# Fitting a minibinder to the loops of an NlpC/P60 protein

This site on an NlpC/P60 family protein from an Actinomycetes bacterium posed a mixed chemical problem. Its loops presented large hydrophobic side chains among backbone amides and an acidic group, so a binder had to cover greasy surfaces without stranding polar atoms. All structures and binding effects below came from computation, and none was measured.

Target sequence: MAGLPVVTEPLLAGALPAANGIGGRAVAIAAQYLGVPYRWGGASPLSGFDCSGLTMYVYGQLGVPLTHYTGAQLHEGTPVPPEALQPGDLVFFDAGAFGIPGHEGMYIGGGLFIQAPRTGDVVKISSLSRYARRYVGAVRPYA

Starting binder, 87 residues: DYEAALRRKFRAFFEEFYKASEDARNFFRALADGNDEEAEEYLRRLVDSGAIPENGRNQLRAVLRDPEKKEIFLRELREFLREKANQ

Modelled complex:
Amino acid sequence: MAGLPVVTEPLLAGALPAANGIGGRAVAIAAQYLGVPYRWGGASPLSGFDCSGLTMYVYGQLGVPLTHYTGAQLHEGTPVPPEALQPGDLVFFDAGAFGIPGHEGMYIGGGLFIQAPRTGDVVKISSLSRYARRYVGAVRPYA
Amino acid sequence: DYEAALRRKFRAFFEEFYKASEDARNFFRALADGNDEEAEEYLRRLVDSGAIPENGRNQLRAVLRDPEKKEIFLRELREFLREKANQ
């Protein structure tokens, strides 16, 4: 809750923050799938994505293997405190039962993240501050 | 409402944990069928592999030992599994 980045001005579509390395490449790849429908269990742009399927598919293209499961992805990287978030970091939500986060996305900078949110919706950019009460943590899967 | 919130938390857990591995799916099937000995064996394997943390296992056991919460958990689990069988 405290320390999450706050959007002070809206980021314009198509003007993603500059970022170097694997994280920036992950954001660029993820942005190609904006508008792809959400599908539970989905892990491809043809069939649709769920939250962990999107992150797995994107990072898989960069040679960073992730498991199609939020509980595994929470531990498939180095923990990142909210003040140190960088583009490409995985952000997790909904503490859920039994230590398993219910949802996740990919931070893209400027207080924004990309996600496959829910059935009936599409891959989209969302404000991290609007998810502050649901936030549980972040990991950097390539460092 | 307390019960409704609990059902939503269990459902979210089922949705994610079902994807974790074949052991997770077998754990759910064993629980739903009342095969508690088999379910416990799968749960030990899931903790050992890191699919669920030890504190999560402890919380899950506490739910399954509480008759009221266990009833809610199993009812939601059986409904979830029926939905997946129809997909």

Helix 1 of the binder ran across the site, meeting target Phe98 and Ile100, Tyr69 and Thr70, and Trp40 and Asp50. A binder loop also reached Tyr69, while helices 4 and 5 helped surround Phe98.

## 1. F17M, A51T and L60R

Binder Phe17 in helix 1 lay against target Tyr69 and Ile100, loop residue Ala51 hydrogen-bonded to Tyr69 through its backbone, and Leu60 in helix 4 touched Phe98. According to the prediction, these substitutions made the binder far worse at holding the target than the starting design.

No reliable pose emerged. A charge beside the Phe98 ring may have been costly, but the three effects could not be separated.

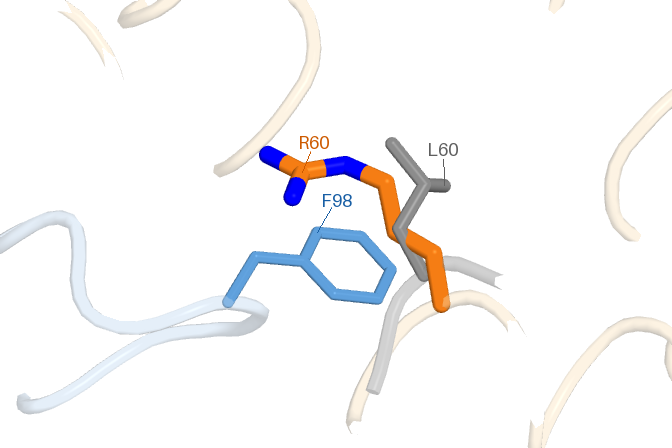
L60R is overlaid on the earlier pose near target Phe98, with the old side chain gray, the new one orange and target residues blue. Here and below, any dashes link polar atoms that lie close in one sampled model; some don't hold up in repeat predictions, and the text doesn't count them.

## 2. G56I

Binder Gly56 in helix 4 only grazed target Phe98 and Gly99. The isoleucine variant's computed binding was much weaker than that of the starting design.

It could not be placed with confidence. Glycine probably left room for the target loop that a branched side chain would fill.

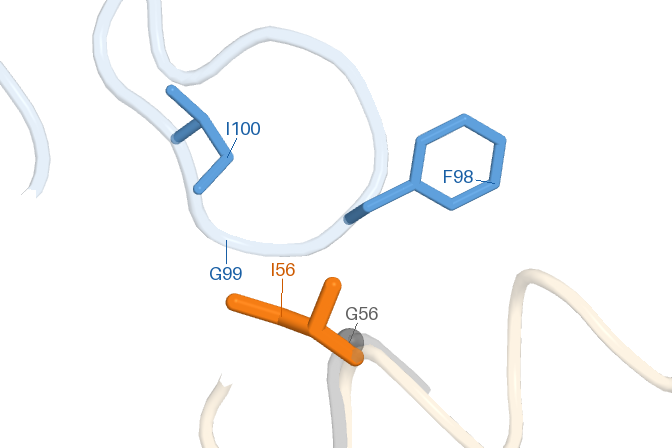
G56I is overlaid on the earlier pose beside target Phe98, Gly99 and Ile100.

## 3. Y18E and F73K

Two binder aromatics became charged: Tyr18 in helix 1, which rested on target Trp40, and Phe73 in helix 5, which met target Phe98. What followed was a large predicted impairment of binding.

The variant had no dependable pose. Either substitution could have removed useful cover from a target ring or disturbed the binder's own packing.

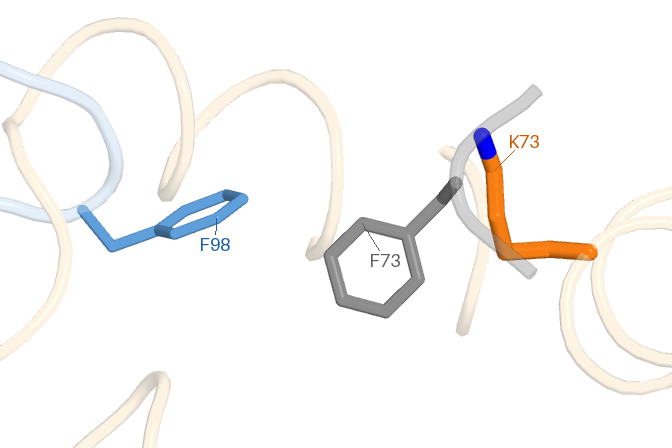
F73K is overlaid on the earlier pose near target Phe98.

## 4. K9E and N55K

Binder Lys9 in helix 1 touched target Gly96, while Asn55 in helix 4 had no steady partner. The variant showed improved predicted binding and became the best design so far.

Binder Glu9 lay against target Ala97 and hydrogen-bonded to its backbone, whereas Lys55 made no lasting contact. Binder Gln59 moved its hydrogen bond from the Phe98 backbone to that of Ala97, and binder Glu16 lost contact with Tyr69 and the Thr70 backbone. Unlike lysine, glutamate can accept a bond from a backbone amide, which may have helped, though neither substitution was tested alone.

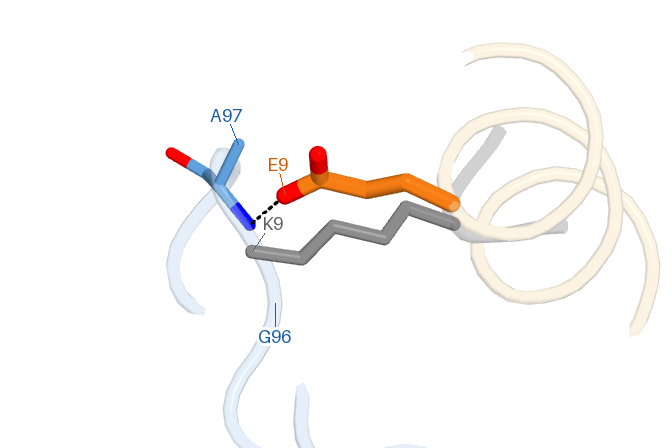
K9E is shown with target Gly96 and Ala97.

## 5. Q59R

Binder Gln59 in helix 4 touched target Ala97 and Phe98 and bonded to the Ala97 backbone. Arginine was predicted to make the binder better at holding the target, and it was carried forward with K9E and N55K.

Arg59 kept the packing without the hydrogen bond. On the binder, Glu9 shifted from Ala97 to Phe98, Lys55 reached Ala97, and Pro53 replaced Ile52 against target Ile100. The gain may have come from a better overall fit around this loop, since both hydrogen bonds to Ala97 disappeared.

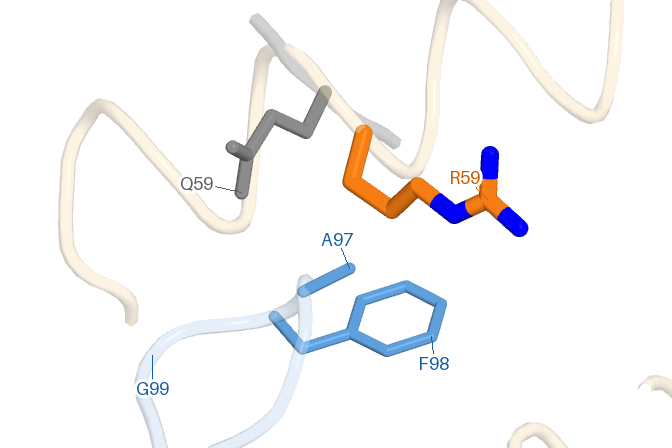
Q59R is shown with target Ala97, Phe98 and Gly99.

## 6. E15L and P53Q

Binder Glu15 in helix 1 hydrogen-bonded to target Trp40 through both backbone and side chain, and the binder's loop residue Pro53 covered target Gly99 and Ile100. Modelled binding was weaker than that of the best design so far.

Leu15 touched Trp40 but kept only the backbone bond, while Gln53 turned to target His75. A backbone bond between binder Gly56 and target Phe98 also vanished. These losses apparently outweighed the bonds regained by binder Glu9 and Glu16.

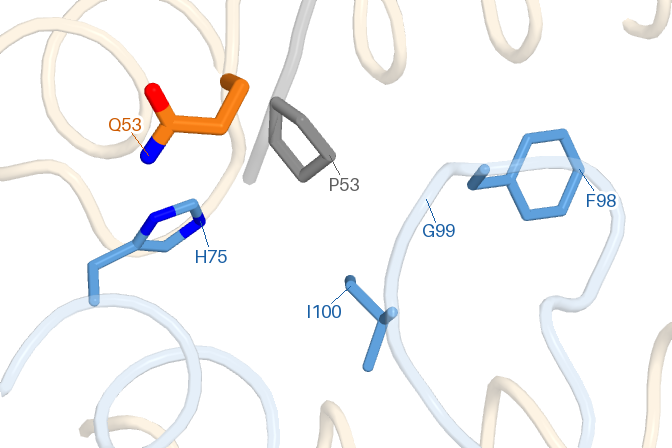
P53Q is shown with target His75, Phe98, Gly99 and Ile100.

## 7. E15P and E16K

This variant replaced binder Glu15, the partner of target Trp40, and its neighbor Glu16, which bonded to target Thr70 and touched Gly102. The computed result was severely impaired binding.

Pro15 scarcely reached Trp40. Lys16 bonded instead to the backbones of target Asp94 and Ile100, and binder Lys19 gained a bond to target His68. The new bonds probably could not repay those lost, and proline may also have strained helix 1.

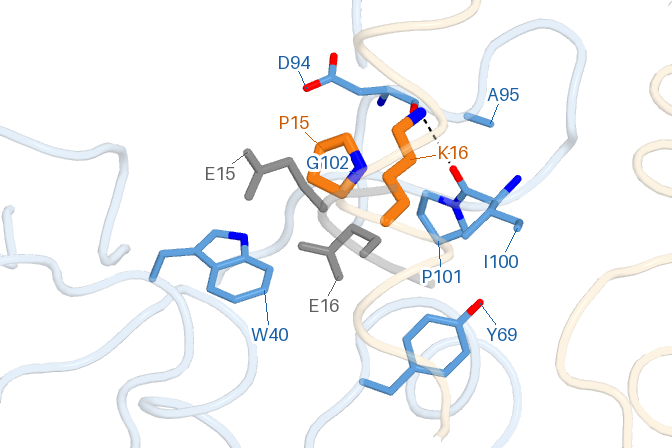
E16K and E15P are shown with target residues including Trp40, Asp94, Ile100 and Gly102.

## 8. E9A and E15T

Binder Glu9 rested on target Phe98, and Glu15 bonded to target Trp40. The variant with both shortened showed reduced binding in the prediction.

Ala9 only brushed target Ala97, and Thr15 touched Trp40 without hydrogen bonds. Binder Val63 and Phe73 regained Phe98, but Gly56 lost its bond there. As in variant 6, mere contact with Trp40 seemed a poor replacement for hydrogen bonding, although position 15 was not isolated.

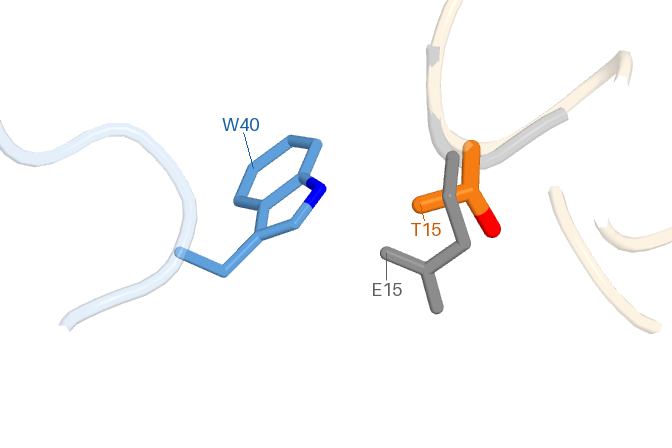
E15T is shown with target Trp40.

## 9. E15R, K19N and R59E

Besides Glu15 at target Trp40, this variant altered binder Lys19, which lay on Trp40 and formed a salt bridge with target Asp50, and Arg59, which covered target Ala97 and Phe98. According to the prediction, it held the target far less well.

Arg15 kept the backbone bond and touched Trp40, and Glu59 bonded to the Phe98 backbone. Asn19 hardly reached its neighbors. Losing the salt bridge was a plausible contributor, as asparagine has neither lysine's length nor its charge.

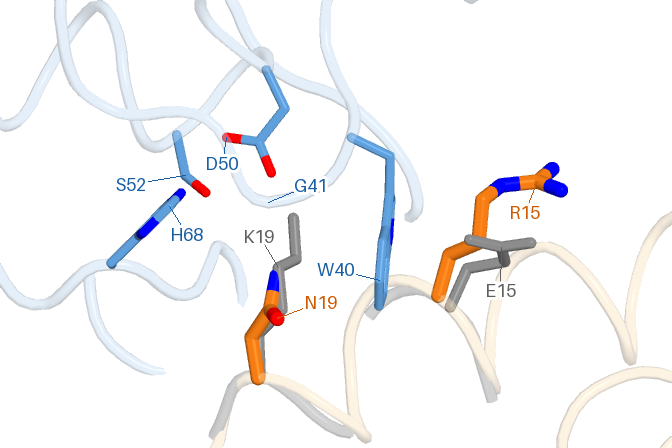
K19N and E15R are shown with target residues including Trp40, Asp50 and His68.

## 10. A20V

Binder Ala20 in helix 1 sat against target Tyr69. With valine there, expected binding was far weaker than that of the best design so far.

No convincing pose remained. The space beside the ring was probably too tight for two extra methyl groups, and valine also suits helices less well.

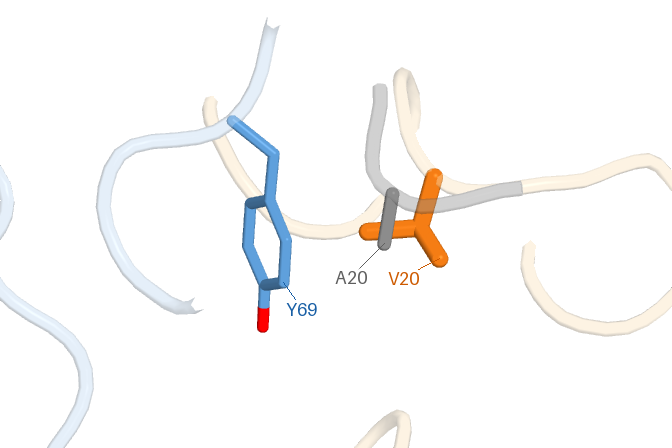
A20V is shown with target Tyr69.

## 11. R44E

The charge was reversed at binder Arg44, a helix 3 residue with no steady target contact. A predicted impairment of binding followed.

Glu44 found no partner either. Binder Glu9 moved from Phe98 to Ala97, while Pro53 lost target Ile100 and Lys55 lost Ala97. Direct contacts at position 44 did not explain the result.

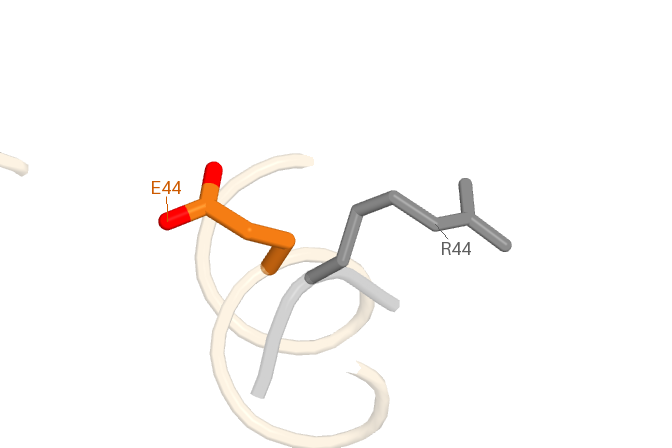
R44E is shown with no target residue close enough to draw.

## 12. F13Y and F17L

In binder helix 1, Phe13 spanned target Phe98 and Ile100, and Phe17 spanned Ile100 and Tyr69. The variant showed greatly reduced computed binding.

Its placement was uncertain. A hydroxyl may have been hard to bury in this hydrophobic patch, and leucine may have left a gap where a ring had been.

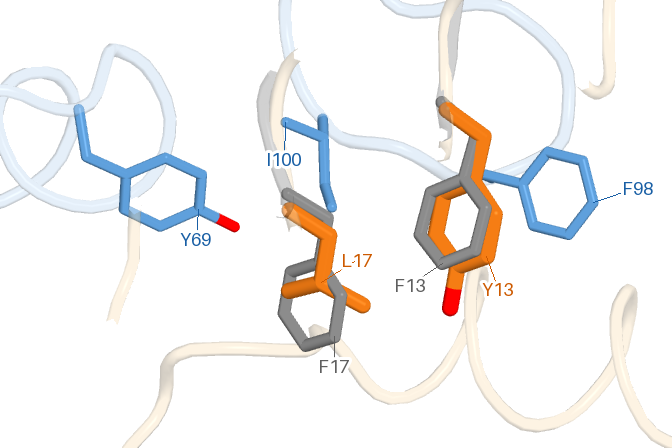
F13Y and F17L are shown with target Tyr69, Phe98 and Ile100.

## 13. I52A and K84H

Binder loop residue Ile52 lightly touched target Ile100, and Lys84 in helix 5 leaned on target Trp40. The substitutions were predicted to make the binder much worse at holding the target.

There was no trustworthy pose to inspect. Ile52 may have supported the binder's loop, or histidine may have lacked the reach of lysine.

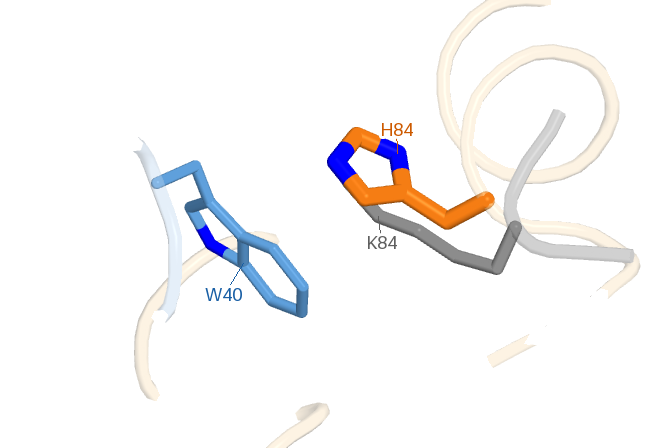
K84H is shown with target Trp40.

## 14. F13L, A51D and P53Q

Binder Phe13 met target Phe98 and Ile100, Ala51 bonded to target Tyr69, and Pro53 covered target Gly99 and Ile100. This variant's modelled binding fell far below that of the best design so far.

No clear pose was found. Thinner cover over Ile100 and a charge beside Tyr69 were both possible causes.

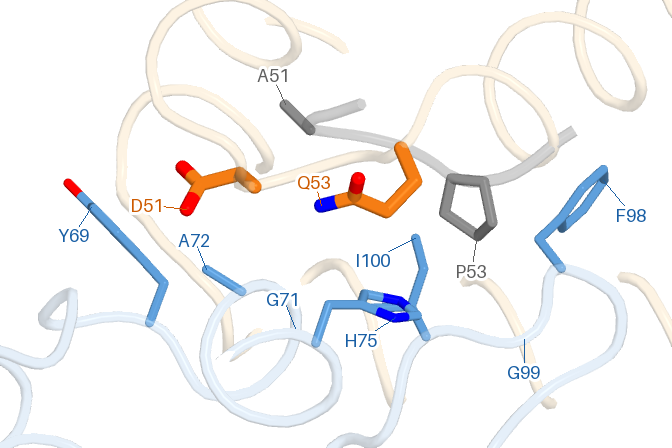
P53Q and A51D are shown with target residues including Tyr69, His75, Gly99 and Ile100.

## 15. E16Q, A51L and L60V

The binder was changed at Glu16, which bonded to target Thr70 and touched Gly102, at Ala51 beside target Tyr69, and at Leu60 against target Phe98. What followed was a predicted enhancement of binding, and all three substitutions were kept.

Gln16 retained the Thr70 bond, added one to the Gly102 backbone and touched Ile100. Leu51 kept its backbone bond while packing against Tyr69, and Val60 still met Phe98. An amide able to donate hydrogen bonds and extra cover for the tyrosine could both have helped, but neither could be credited alone.

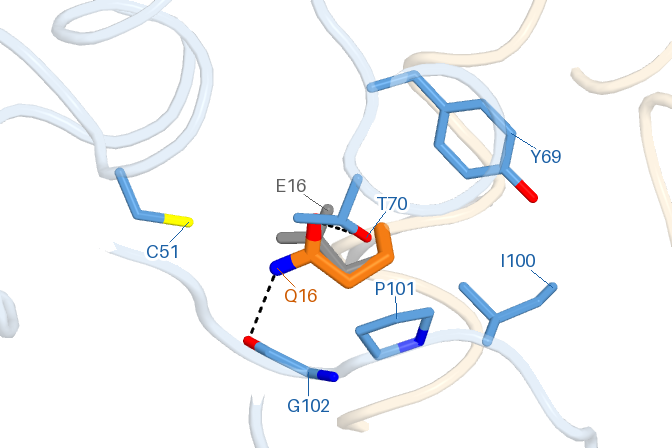
E16Q is shown with target residues including Tyr69, Thr70, Ile100 and Gly102.

## 16. F13Y and K84F

Binder Phe13 lay against target Phe98 and Ile100, and Lys84 against target Trp40. The variant showed sharply reduced predicted binding relative to variant 15.

Tyr13 and Phe84 kept the same partners, so the contacts did not explain the loss. A cost for burying the hydroxyl would fit variant 12 too, but F13Y was never tested alone.

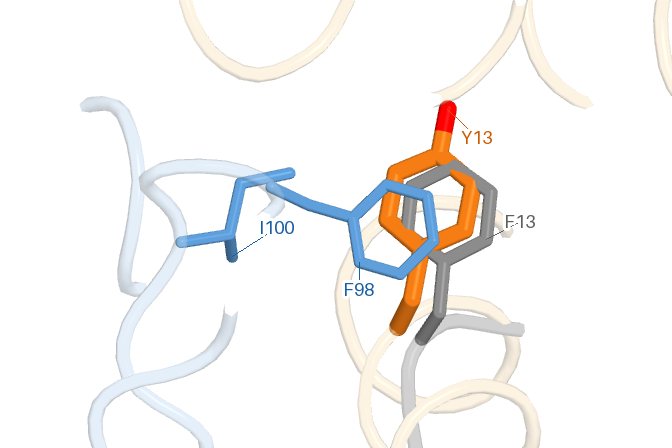
F13Y is shown with target Phe98 and Ile100.

## What the predictions favored

Variant 15 was the best overall, carrying K9E, E16Q, A51L, N55K, Q59R and L60V. Its interface was confidently modelled, and its predicted binding was far better than the starting design's.

Final sequence: DYEAALRREFRAFFEQFYKASEDARNFFRALADGNDEEAEEYLRRLVDSGLIPEKGRNRVRAVLRDPEKKEIFLRELREFLREKANQ

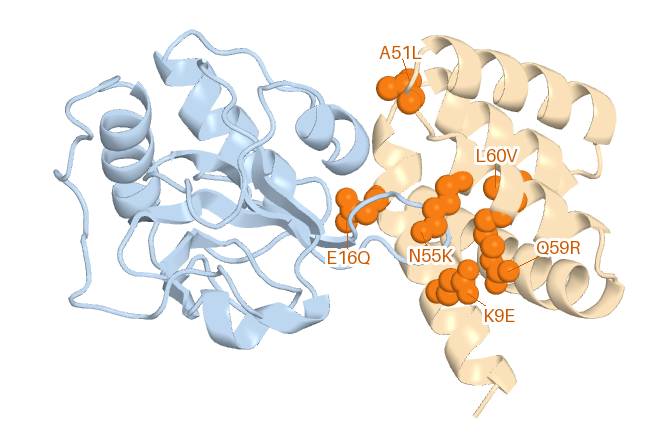
The final complex is shown with the target pale blue, the binder pale orange and side chains that differ from the start as orange spheres.

The predictions favored hydrophobic cover for target Tyr69, Phe98 and Ile100, supplied by binder Phe10, Phe13, Phe17, Leu51, Pro53 and Val60. Long charged side chains suited the edge of that patch, around target Ala97 and Phe98: binder Glu9, Lys55 and especially Arg59, the only gain isolated by a single substitution.

At target Trp40 and Asp50, the favored binder offered hydrogen bonds from Glu15, packing from Tyr18 and Lys84, and a salt bridge from Lys19. Binder Gln16 linked target Thr70 and Gly102. Most of these preferences rested on combined substitutions.

The clearest thing to avoid was added bulk at binder Ala20 or Gly56. The predictions also disfavored reversing the charge of binder Arg44 and, less certainly, adding polar groups to the hydrophobic patch or giving up the bonds to target Trp40 and Asp50.